# Working through an antibody interface on a DUF7606 protein

Target, a DUF7606 domain-containing protein from Gammaproteobacteria: MDESTVVRKAVNYNCGHGQRLKVTYGFNKQGLPTYAQAYLSGKTRFMPINLYLSDMVGTTFGDDNNFSLHTAGITSKKYRADIQVQSPSSEIIYKSCSAR

Starting antibody Fv: VH: EVQLQQSGTVLARPGTSVKMSCKASGYNFLMSRIHWVKQRPGQGLEWIGSINPYKGRANYKQKFKGKAKLTAVTSASTAYMEVNSLTNEDSAVYYCTRVDLEELKAYWGQGTLVTVSA VL: DIQMTQTTSSLSASLGDRVTIGCRASQDNFIPVNWYQQKPDGAVRLLIYYDDELASGVPSRFSGSGSGTHFSLTISNLEQEDIGTYFCHQSRIYGWTFGSGTKLEIK

Folding the sequences together gives this model.
Amino acid sequence: MDESTVVRKAVNYNCGHGQRLKVTYGFNKQGLPTYAQAYLSGKTRFMPINLYLSDMVGTTFGDDNNFSLHTAGITSKKYRADIQVQSPSSEIIYKSCSAR
Amino acid sequence: EVQLQQSGTVLARPGTSVKMSCKASGYNFLMSRIHWVKQRPGQGLEWIGSINPYKGRANYKQKFKGKAKLTAVTSASTAYMEVNSLTNEDSAVYYCTRVDLEELKAYWGQGTLVTVSA
Amino acid sequence: DIQMTQTTSSLSASLGDRVTIGCRASQDNFIPVNWYQQKPDGAVRLLIYYDDELASGVPSRFSGSGSGTHFSLTISNLEQEDIGTYFCHQSRIYGWTFGSGTKLEIK
Repeated sequence: MDESTVVRKAVNYNCGHGQRLKVTYGFNKQGLPTYAQAYLSGKTRFMPINLYLSDMVGTTFGDDNNFSLHTAGITSKKYRADIQVQSPSSEIIYKSCSAR
Repeated sequence: EVQLQQSGTVLARPGTSVKMSCKASGYNFLMSRIHWVKQRPGQGLEWIGSINPYKGRANYKQKFKGKAKLTAVTSASTAYMEVNSLTNEDSAVYYCTRVDLEELKAYWGQGTLVTVSA
Repeated sequence: DIQMTQTTSSLSASLGDRVTIGCRASQDNFIPVNWYQQKPDGAVRLLIYYDDELASGVPSRFSGSGSGTHFSLTISNLEQEDIGTYFCHQSRIYGWTFGSGTKLEIK
């Protein structure tokens, strides 16, 4: 799944409604993202890169049937862009998240 | 082989609506978002919104909320944009576009010219 | 709310020149800058993504650079086919933002 991951980066976010979130991102040796991991709804959730929903200008981790995290096209050099997190029912559960 | 084929030129009267199409071929239509971009004559590119065909969920730039409606019909591999209450400000070329992470490339439709005149 | 500014609206250069087009973000939001080319006939293609990565099929005479709030697109050895308008671009989860564009002409 993430066998290509060689480095991890953690980011702390301030989100809307006074919420806070920490996300750990995995990156391969080319600096491309492989997964995101965060504590969501009582459990640590592992969200692998979604090649179907990602493009060069926007990255999605997870999928529409699980938790998903959405952001800009991030790399191991530039990974602190704003994010949004959706529940498995596609409800936005963390929004307006800016890196601290 | 990936193509986004857009519907033809529209001549419309003020106060009416137009619905234009963007037919995708050469890839799985559910695999990525379709973005819509407006360009008035002699002007730059302005993002309208995007749609995720899998769930039919659309996101809009604030000024286009209620003005534009994005839909998708998965059985026809076609995205649609409807623009309502047309005014001269809506006269523009409208593009659909998709960015492909696997091929590291963007695909743009040829554009749909909409002209609004009395 | 992020604004992207291309202060040069048009630029005239000679074949073979090295041309640099600038783009400034109103603040550093840690989002990569992408560059699009629009040909005179209206056709648009992606040139650069992630600040400095070449999109598929784009000639190596194109390059991107910059960080923070200041970004640039460079065309080395300008060719006739490079005529067009160049837009910088960022993609946020709330939507895309394009710069105002820089029109490149051959004199």

The site spans target loops and strands. The heavy chain (HC) sits along Tyr52 to Val57 and reaches Asp64, while the light chain (LC) shares Met56 and Val57 and extends toward Lys78, Arg80 and Asp82. Antibody residues are marked HC or LC, and unmarked residues belong to the target. Numbering is sequential along each chain, not a standard antibody scheme.

All structures and outcomes here are computed predictions, not measurements. Each mutant is built on and compared with the reference, the best design so far.

## HC Tyr54Phe/Leu101Tyr/Leu104Ile and LC Asp51Val

Q: HC Tyr54 touches Asp64, both HC leucines contact Met56, and LC Asp51 pairs with Lys78. Do these changes sacrifice predicted binding strength?

A: Yes, strength is sacrificed, and no reliable pose emerges. Removing a salt bridge while reshaping the leucines around Met56 may be responsible.

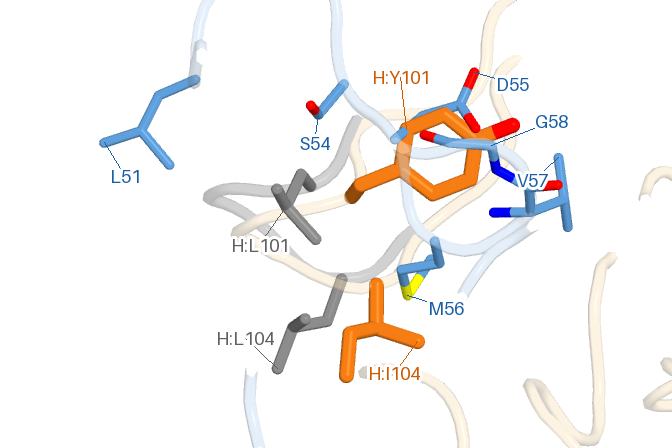
HC Leu101Tyr/Leu104Ile laid onto the earlier pose near Ser54 to Val57, with old side chains gray, new ones orange and target residues blue. These views use one predicted model apiece and draw its polar contacts as dashes; the text counts only contacts that most of the models share.

## LC Asn29Met/Phe30Tyr/Pro32His/Arg92Ile

Q: LC Asn29 grazes Ala81, LC Phe30 meets Arg80, LC Pro32 touches Gly73 and Lys78, and LC Arg92 pairs with Asp82. Would this mutant be expected to bind less well?

A: Yes, less well. Its placement is uncertain, so contacts cannot tell us why.

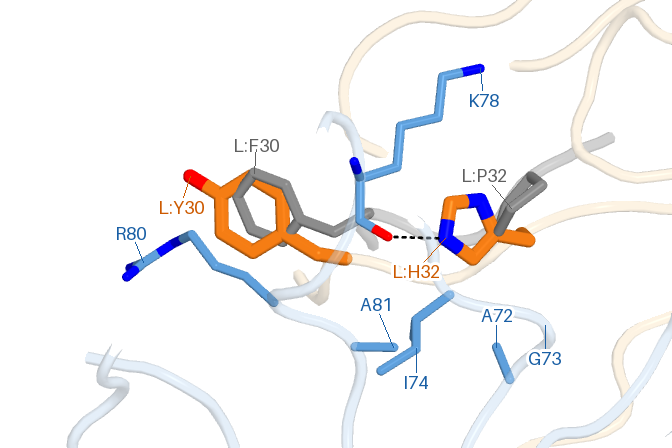
LC Phe30Tyr/Pro32His near Gly73, Lys78 and Arg80.

## HC Arg57Lys/Leu101Val and LC Tyr50Phe/Tyr94Arg

Q: HC Arg57 brushes Gln86 and Ser90, HC Leu101 and LC Tyr50 flank Met56, and LC Tyr94 hydrogen-bonds to the Ser96 backbone. Is this combination neutral for predicted binding?

A: No, it's detrimental, again without a trustworthy pose. Valine's shorter reach could loosen the fit around Met56, though any of the changes might be responsible.

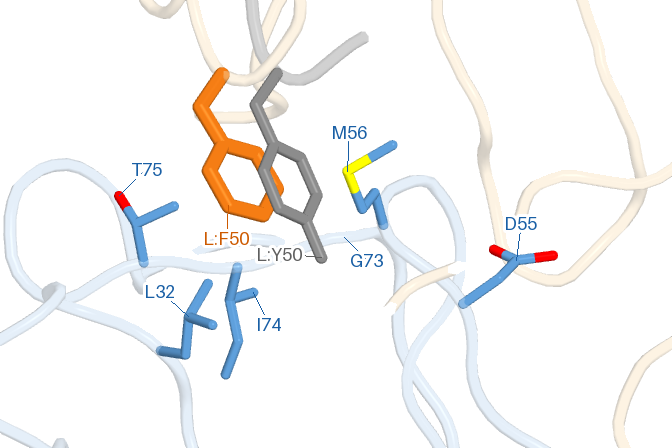
LC Tyr50Phe near Met56, Gly73 and Thr75.

## HC Leu101Ile/Glu102Asp and LC Tyr49Arg/Arg92Lys

Q: HC Leu101 and LC Tyr49 rest against Met56, HC Glu102 skims Leu51, and LC Arg92 pairs with Asp82. If we make these changes, do we lose predicted affinity?

A: Yes, affinity falls, and the pose is unresolved. Charged arginine may be a poor neighbor for the greasy Met56.

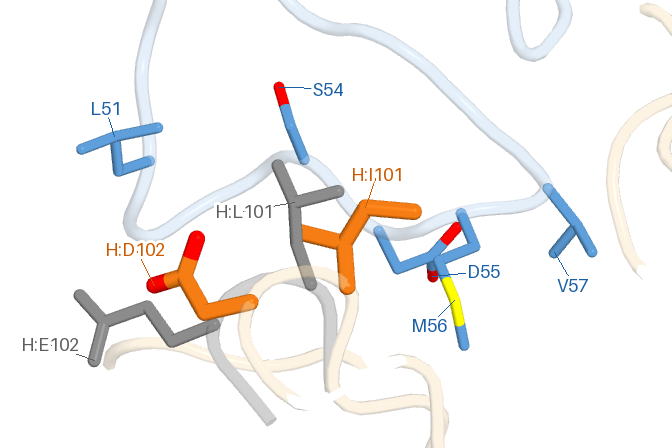
HC Leu101Ile/Glu102Asp laid onto the earlier pose near Leu51 and Met56.

## HC Ser32Gly

Q: HC Ser32, in CDR-H1, makes only glancing contact with Tyr52. Could you tell me whether glycine makes a weaker predicted binder?

A: Not weaker; stronger, in fact, and this becomes the reference. HC Gly32 forms a backbone-to-backbone hydrogen bond with Tyr52, and nearby residues gain packing on Leu51, Tyr52 and Leu53. Glycine probably lets the loop settle closer, outweighing lost contacts with Asp64, Ser90 and Ser96.

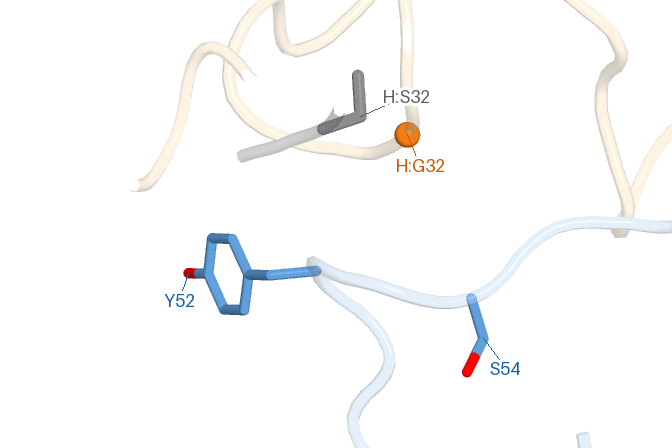
HC Ser32Gly beside Tyr52 and Ser54.

## HC Met31Ile/Arg33Leu/Val99Ala

Q: HC Met31 lies against Leu51 and Tyr52, HC Arg33 grazes Asp55, and HC Val99 contacts Met56 and Val57. Does this mutant retain less predicted affinity?

A: No, it holds far more and becomes the reference. HC Ile31 keeps Tyr52, HC Leu33 packs on Leu53 and Ser54, HC Ala99 bonds backbone to backbone with Met56, and HC His35 gains a hydrogen bond to Asp55. Together, the smaller side chains seem to let this target loop nestle in.

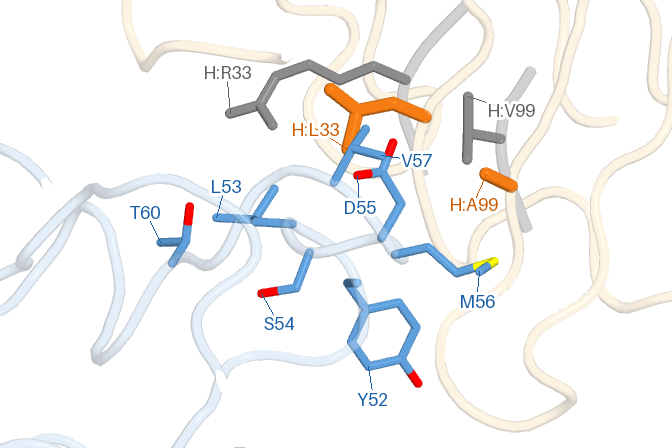
HC Arg33Leu/Val99Ala along Tyr52 to Val57.

## HC Lys55Asn

Q: HC Lys55, in CDR-H2, leans on Asp64. Does asparagine sacrifice predicted binding strength?

A: Yes, a great deal. HC Asn55 hydrogen-bonds to Asp64, while LC Tyr50 loses its packing on Met56. Positive charge may help beside Asp63 and Asp64 in this design, but the local contacts don't explain so large a drop.

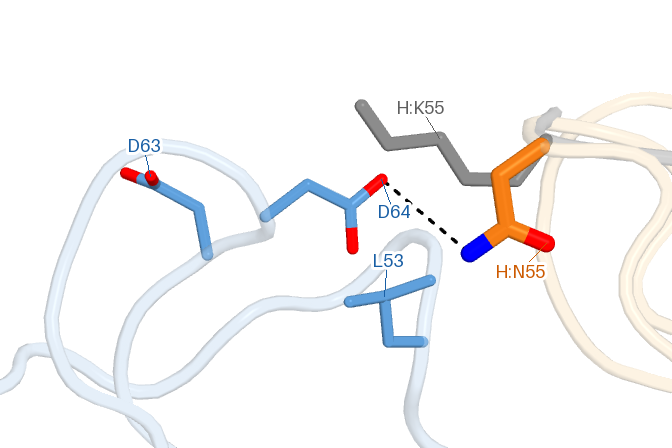
HC Lys55Asn near Asp63 and Asp64.

## HC Tyr54Arg/Leu101Ile and LC Tyr49Ala/Glu53Asp

Q: HC Tyr54 now touches Tyr52, HC Leu101 and LC Tyr49 contact Met56, and LC Glu53 brushes Lys77. Would this mutant be expected to bind less well?

A: Yes, far less well. The first three positions keep their partners, but LC Asp53 has no steady contact, HC Glu102 leaves Leu51, and HC Leu104 leaves Leu32 and Met56. A thinner lining around Met56 is a plausible cause.

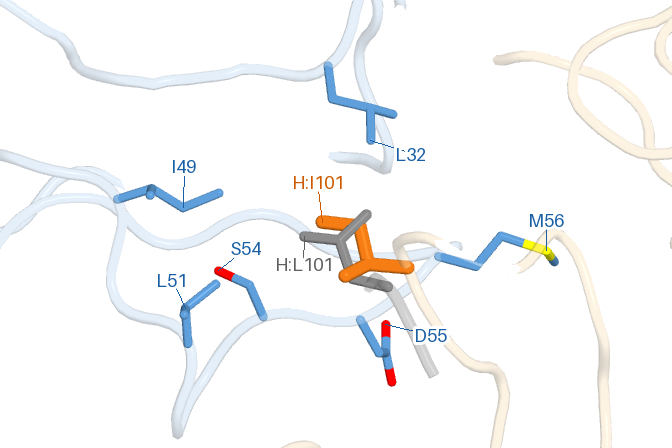
HC Leu101Ile near Asp55 and Met56.

## HC Glu102Phe and LC Phe30Glu/Tyr49Val

Q: HC Glu102 rests on Leu51, LC Phe30 on Arg80, and LC Tyr49 on Met56. Is this combination neutral for predicted binding?

A: No, it's strongly detrimental. All three keep their partners, and LC Glu30 even forms a salt bridge with Arg80. However, HC Leu33 loses Leu53, HC Leu101 loses Met56, and the HC Ala99 backbone bond disappears. A peripheral charge pair apparently cannot pay for a loosened center.

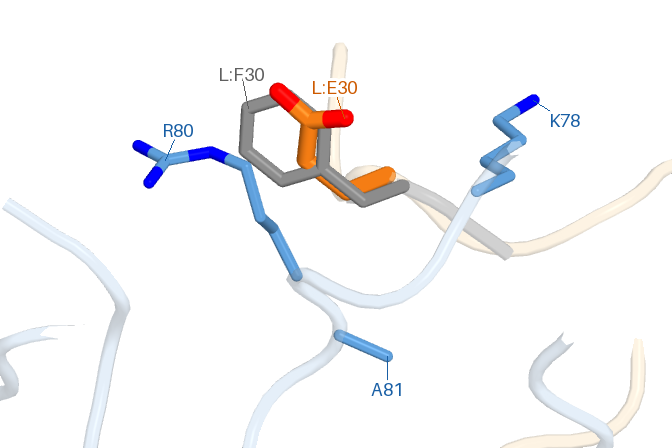
LC Phe30Glu beside Arg80.

## LC Phe30Gly/Ile31Ala/Pro32Phe/Arg92Gly

Q: LC Phe30 touches Arg80, LC Ile31 contacts Ala72 and bonds through its backbone to Lys78, LC Pro32 meets Lys78, and LC Arg92 now only grazes Asp82. Do we lose predicted affinity?

A: No, we gain it, and this becomes the reference. LC Phe32 spreads across Gly73, Ile74, Thr75 and Lys78, LC Ala31 keeps the backbone bond, and both glycines make only light contact. HC Glu102 shifts from Leu51 to Met1. Trimming the neighbors may give the new ring room, though no change is tested alone.

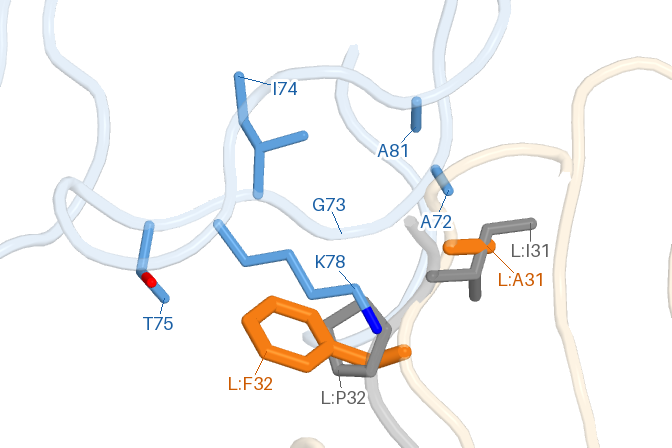
LC Ile31Ala/Pro32Phe near Gly73, Ile74, Thr75 and Lys78.

## HC Asn52Ala/Lys55Asn/Glu102Leu and LC Glu53Asn

Q: HC Asn52 and HC Glu102 hydrogen-bond to the backbones of Tyr52 and Met1, HC Lys55 now pairs with Asp63, and LC Glu53 skims Lys77. Might this be a weaker predicted binder?

A: Not weaker, just equivalent, so the reference stays. Those interactions go, but HC Asn55 bonds to Asp64, HC Leu102 packs on Met1, and HC Tyr54 gains Leu53. The earlier cost of HC Lys55Asn therefore seems to depend on context.

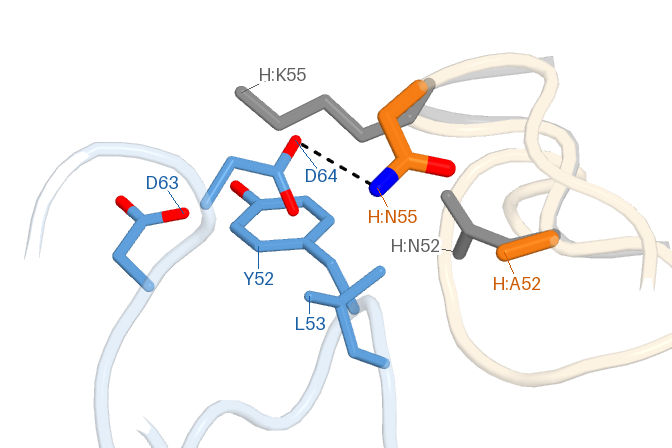
HC Asn52Ala/Lys55Asn near Tyr52, Leu53, Asp63 and Asp64.

## HC Leu33Tyr and LC His89Trp/Ser91Leu/Ile93His

Q: HC Leu33 contacts Leu53 and Asp55, LC His89 grazes Val57, LC Ser91 hydrogen-bonds to the Val57 backbone, and LC Ile93 lies along Asp82 to Gln84. Does this mutant retain less predicted affinity?

A: Yes, it retains less. LC Trp89 packs on Val57 and LC His93 bonds to Asp82, but LC Leu91 trades its hydrogen bond for contact with Ala72. HC Tyr33 loses Asp55, and LC Tyr50 slips off Met56. The added bulk probably crowds the center.

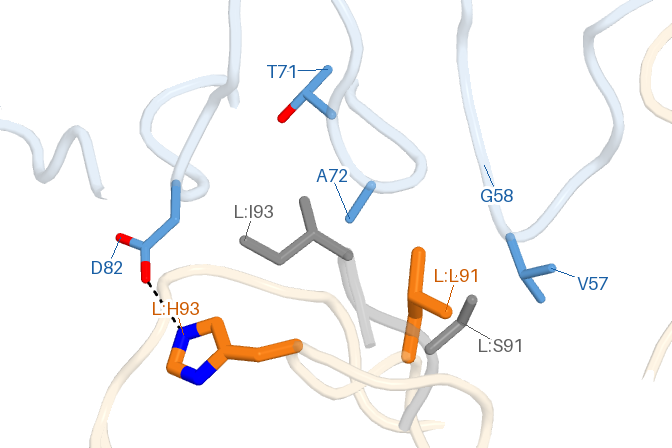
LC Ser91Leu/Ile93His near Val57, Ala72 and Asp82, with the old binder laid onto the new pose.

## HC Lys55Asn/Arg57Lys/Glu102Leu and LC Gly30Asn

Q: HC Lys55 and HC Arg57 pair with Asp63 and Asp64, HC Glu102 holds Met1, and LC Gly30 brushes Arg80. Do these changes sacrifice predicted binding strength?

A: No, strength is preserved. HC Asn55 and HC Lys57 both engage Asp64, HC Leu102 finds Leu51, and LC Asn30 bonds to the Arg80 backbone. These gains may offset backbone bonds lost at Leu51 and Asp82.

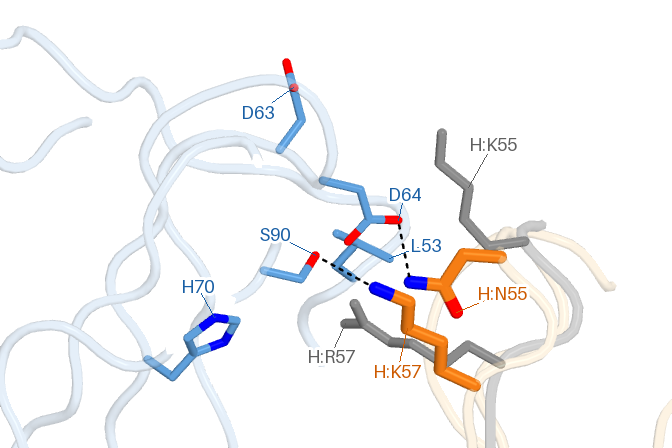
HC Lys55Asn/Arg57Lys near Asp63, Asp64 and Ser90.

## HC Tyr54Phe

Q: HC Tyr54 sits against Tyr52. Would phenylalanine be expected to bind less well?

A: No, about as well. The ring keeps that contact, suggesting the hydroxyl adds little.

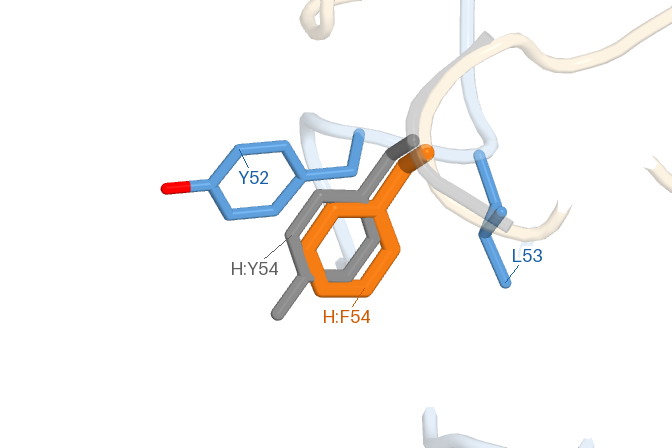
HC Tyr54Phe beside Tyr52 and Leu53.

## LC Ala31Val

Q: LC Ala31 bonds to Lys78 through its backbone. Is valine neutral for predicted binding?

A: Yes, neutral. The bond survives, as it can without relying on a side chain, and valine reaches Ala72. Gains at LC Ile93 and LC Tyr94 appear to balance HC losses at Met1, Leu51 and Asp55.

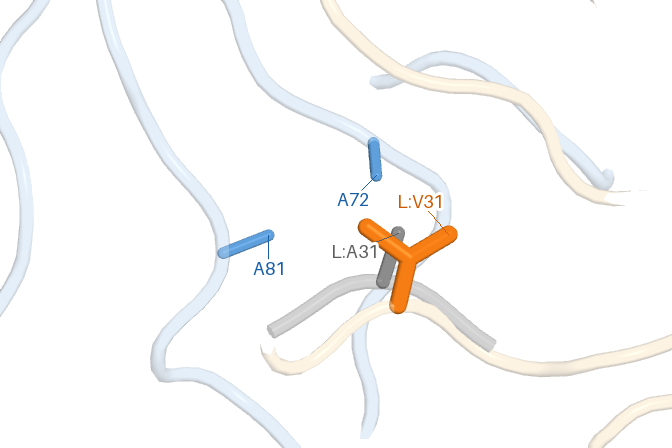
LC Ala31Val near Ala72 and Ala81.

## HC Arg57Val

Q: HC Arg57 forms a salt bridge with Asp64. With valine, do we lose predicted affinity?

A: No, affinity is kept, although valine makes no steady contact. The bridge is probably exposed to water and worth little.

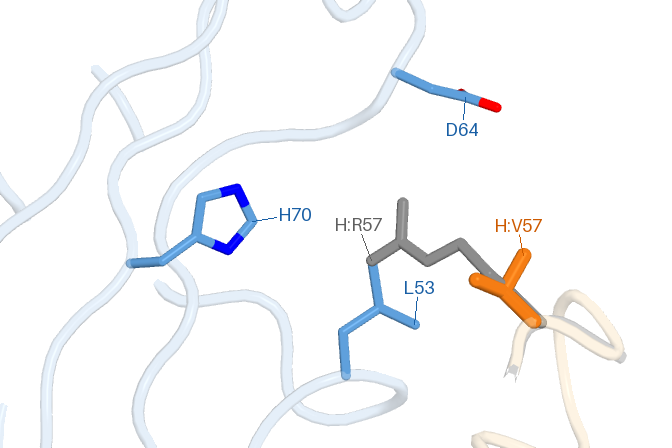
HC Arg57Val near Leu53, Asp64 and His70.

## HC Glu102Ile and LC Gly30Asn/Glu53Asn

Q: HC Glu102 holds Met1, while LC Gly30 and LC Glu53 lightly touch Arg80 and Lys77. Could this be a weaker predicted binder?

A: Not weaker, just equivalent. HC Ile102 only skims Met1, LC Asn53 has no steady partner, and LC Asn30 bonds to the Arg80 backbone. Backbone bonds to Leu51 and Asp82 vanish again, suggesting some slack at the rim.

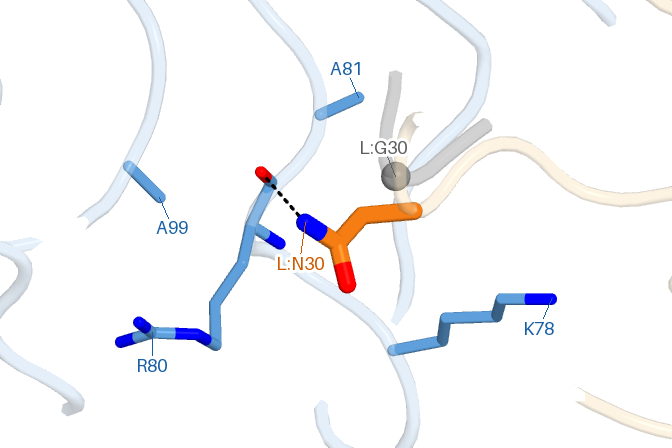
LC Gly30Asn near Lys78, Arg80 and Ala81.

## What this target wants

The best design carries HC Met31Ile/Ser32Gly/Arg33Leu/Val99Ala and LC Phe30Gly/Ile31Ala/Pro32Phe/Arg92Gly. Its interface is confidently modelled, and it is predicted to bind far better than the start.

Final sequence: VH: EVQLQQSGTVLARPGTSVKMSCKASGYNFLIGLIHWVKQRPGQGLEWIGSINPYKGRANYKQKFKGKAKLTAVTSASTAYMEVNSLTNEDSAVYYCTRADLEELKAYWGQGTLVTVSA VL: DIQMTQTTSSLSASLGDRVTIGCRASQDNGAFVNWYQQKPDGAVRLLIYYDDELASGVPSRFSGSGSGTHFSLTISNLEQEDIGTYFCHQSGIYGWTFGSGTKLEIK

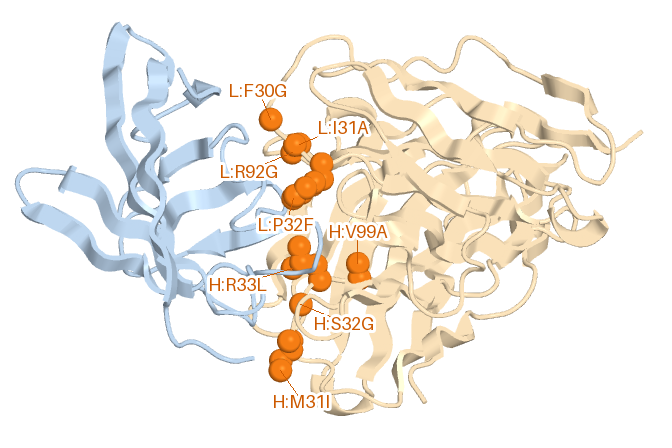
The final complex, with the target pale blue, the binder pale orange and side chains that differ from the start as orange spheres.

The predictions favor a hydrophobic cradle for Met56, formed by HC Leu101, HC Leu104, LC Leu46, LC Tyr49 and LC Tyr50. Every mutant altering HC Leu101 or LC Tyr49 fares worse, though always alongside other changes.

They also favor small residues where backbones meet: HC Gly32 at Tyr52, HC Ala99 at Met56 and LC Ser91 at Val57. Hydrophobic side chains suit the flanks, with HC Ile31 on Tyr52, HC Leu33 on Leu53, and LC Phe32 across Gly73 to Lys78 with small neighbors. HC His35 and LC Asp51 supply polar partners for Asp55 and Lys78.

HC 57, HC 102 and LC 53 look tolerant, and HC 54 accepts phenylalanine or tyrosine. Lysine is the safer choice at HC 55. The predictions argue against crowding Val57, thinning the Met56 cradle, or trading central contacts for a salt bridge at the rim.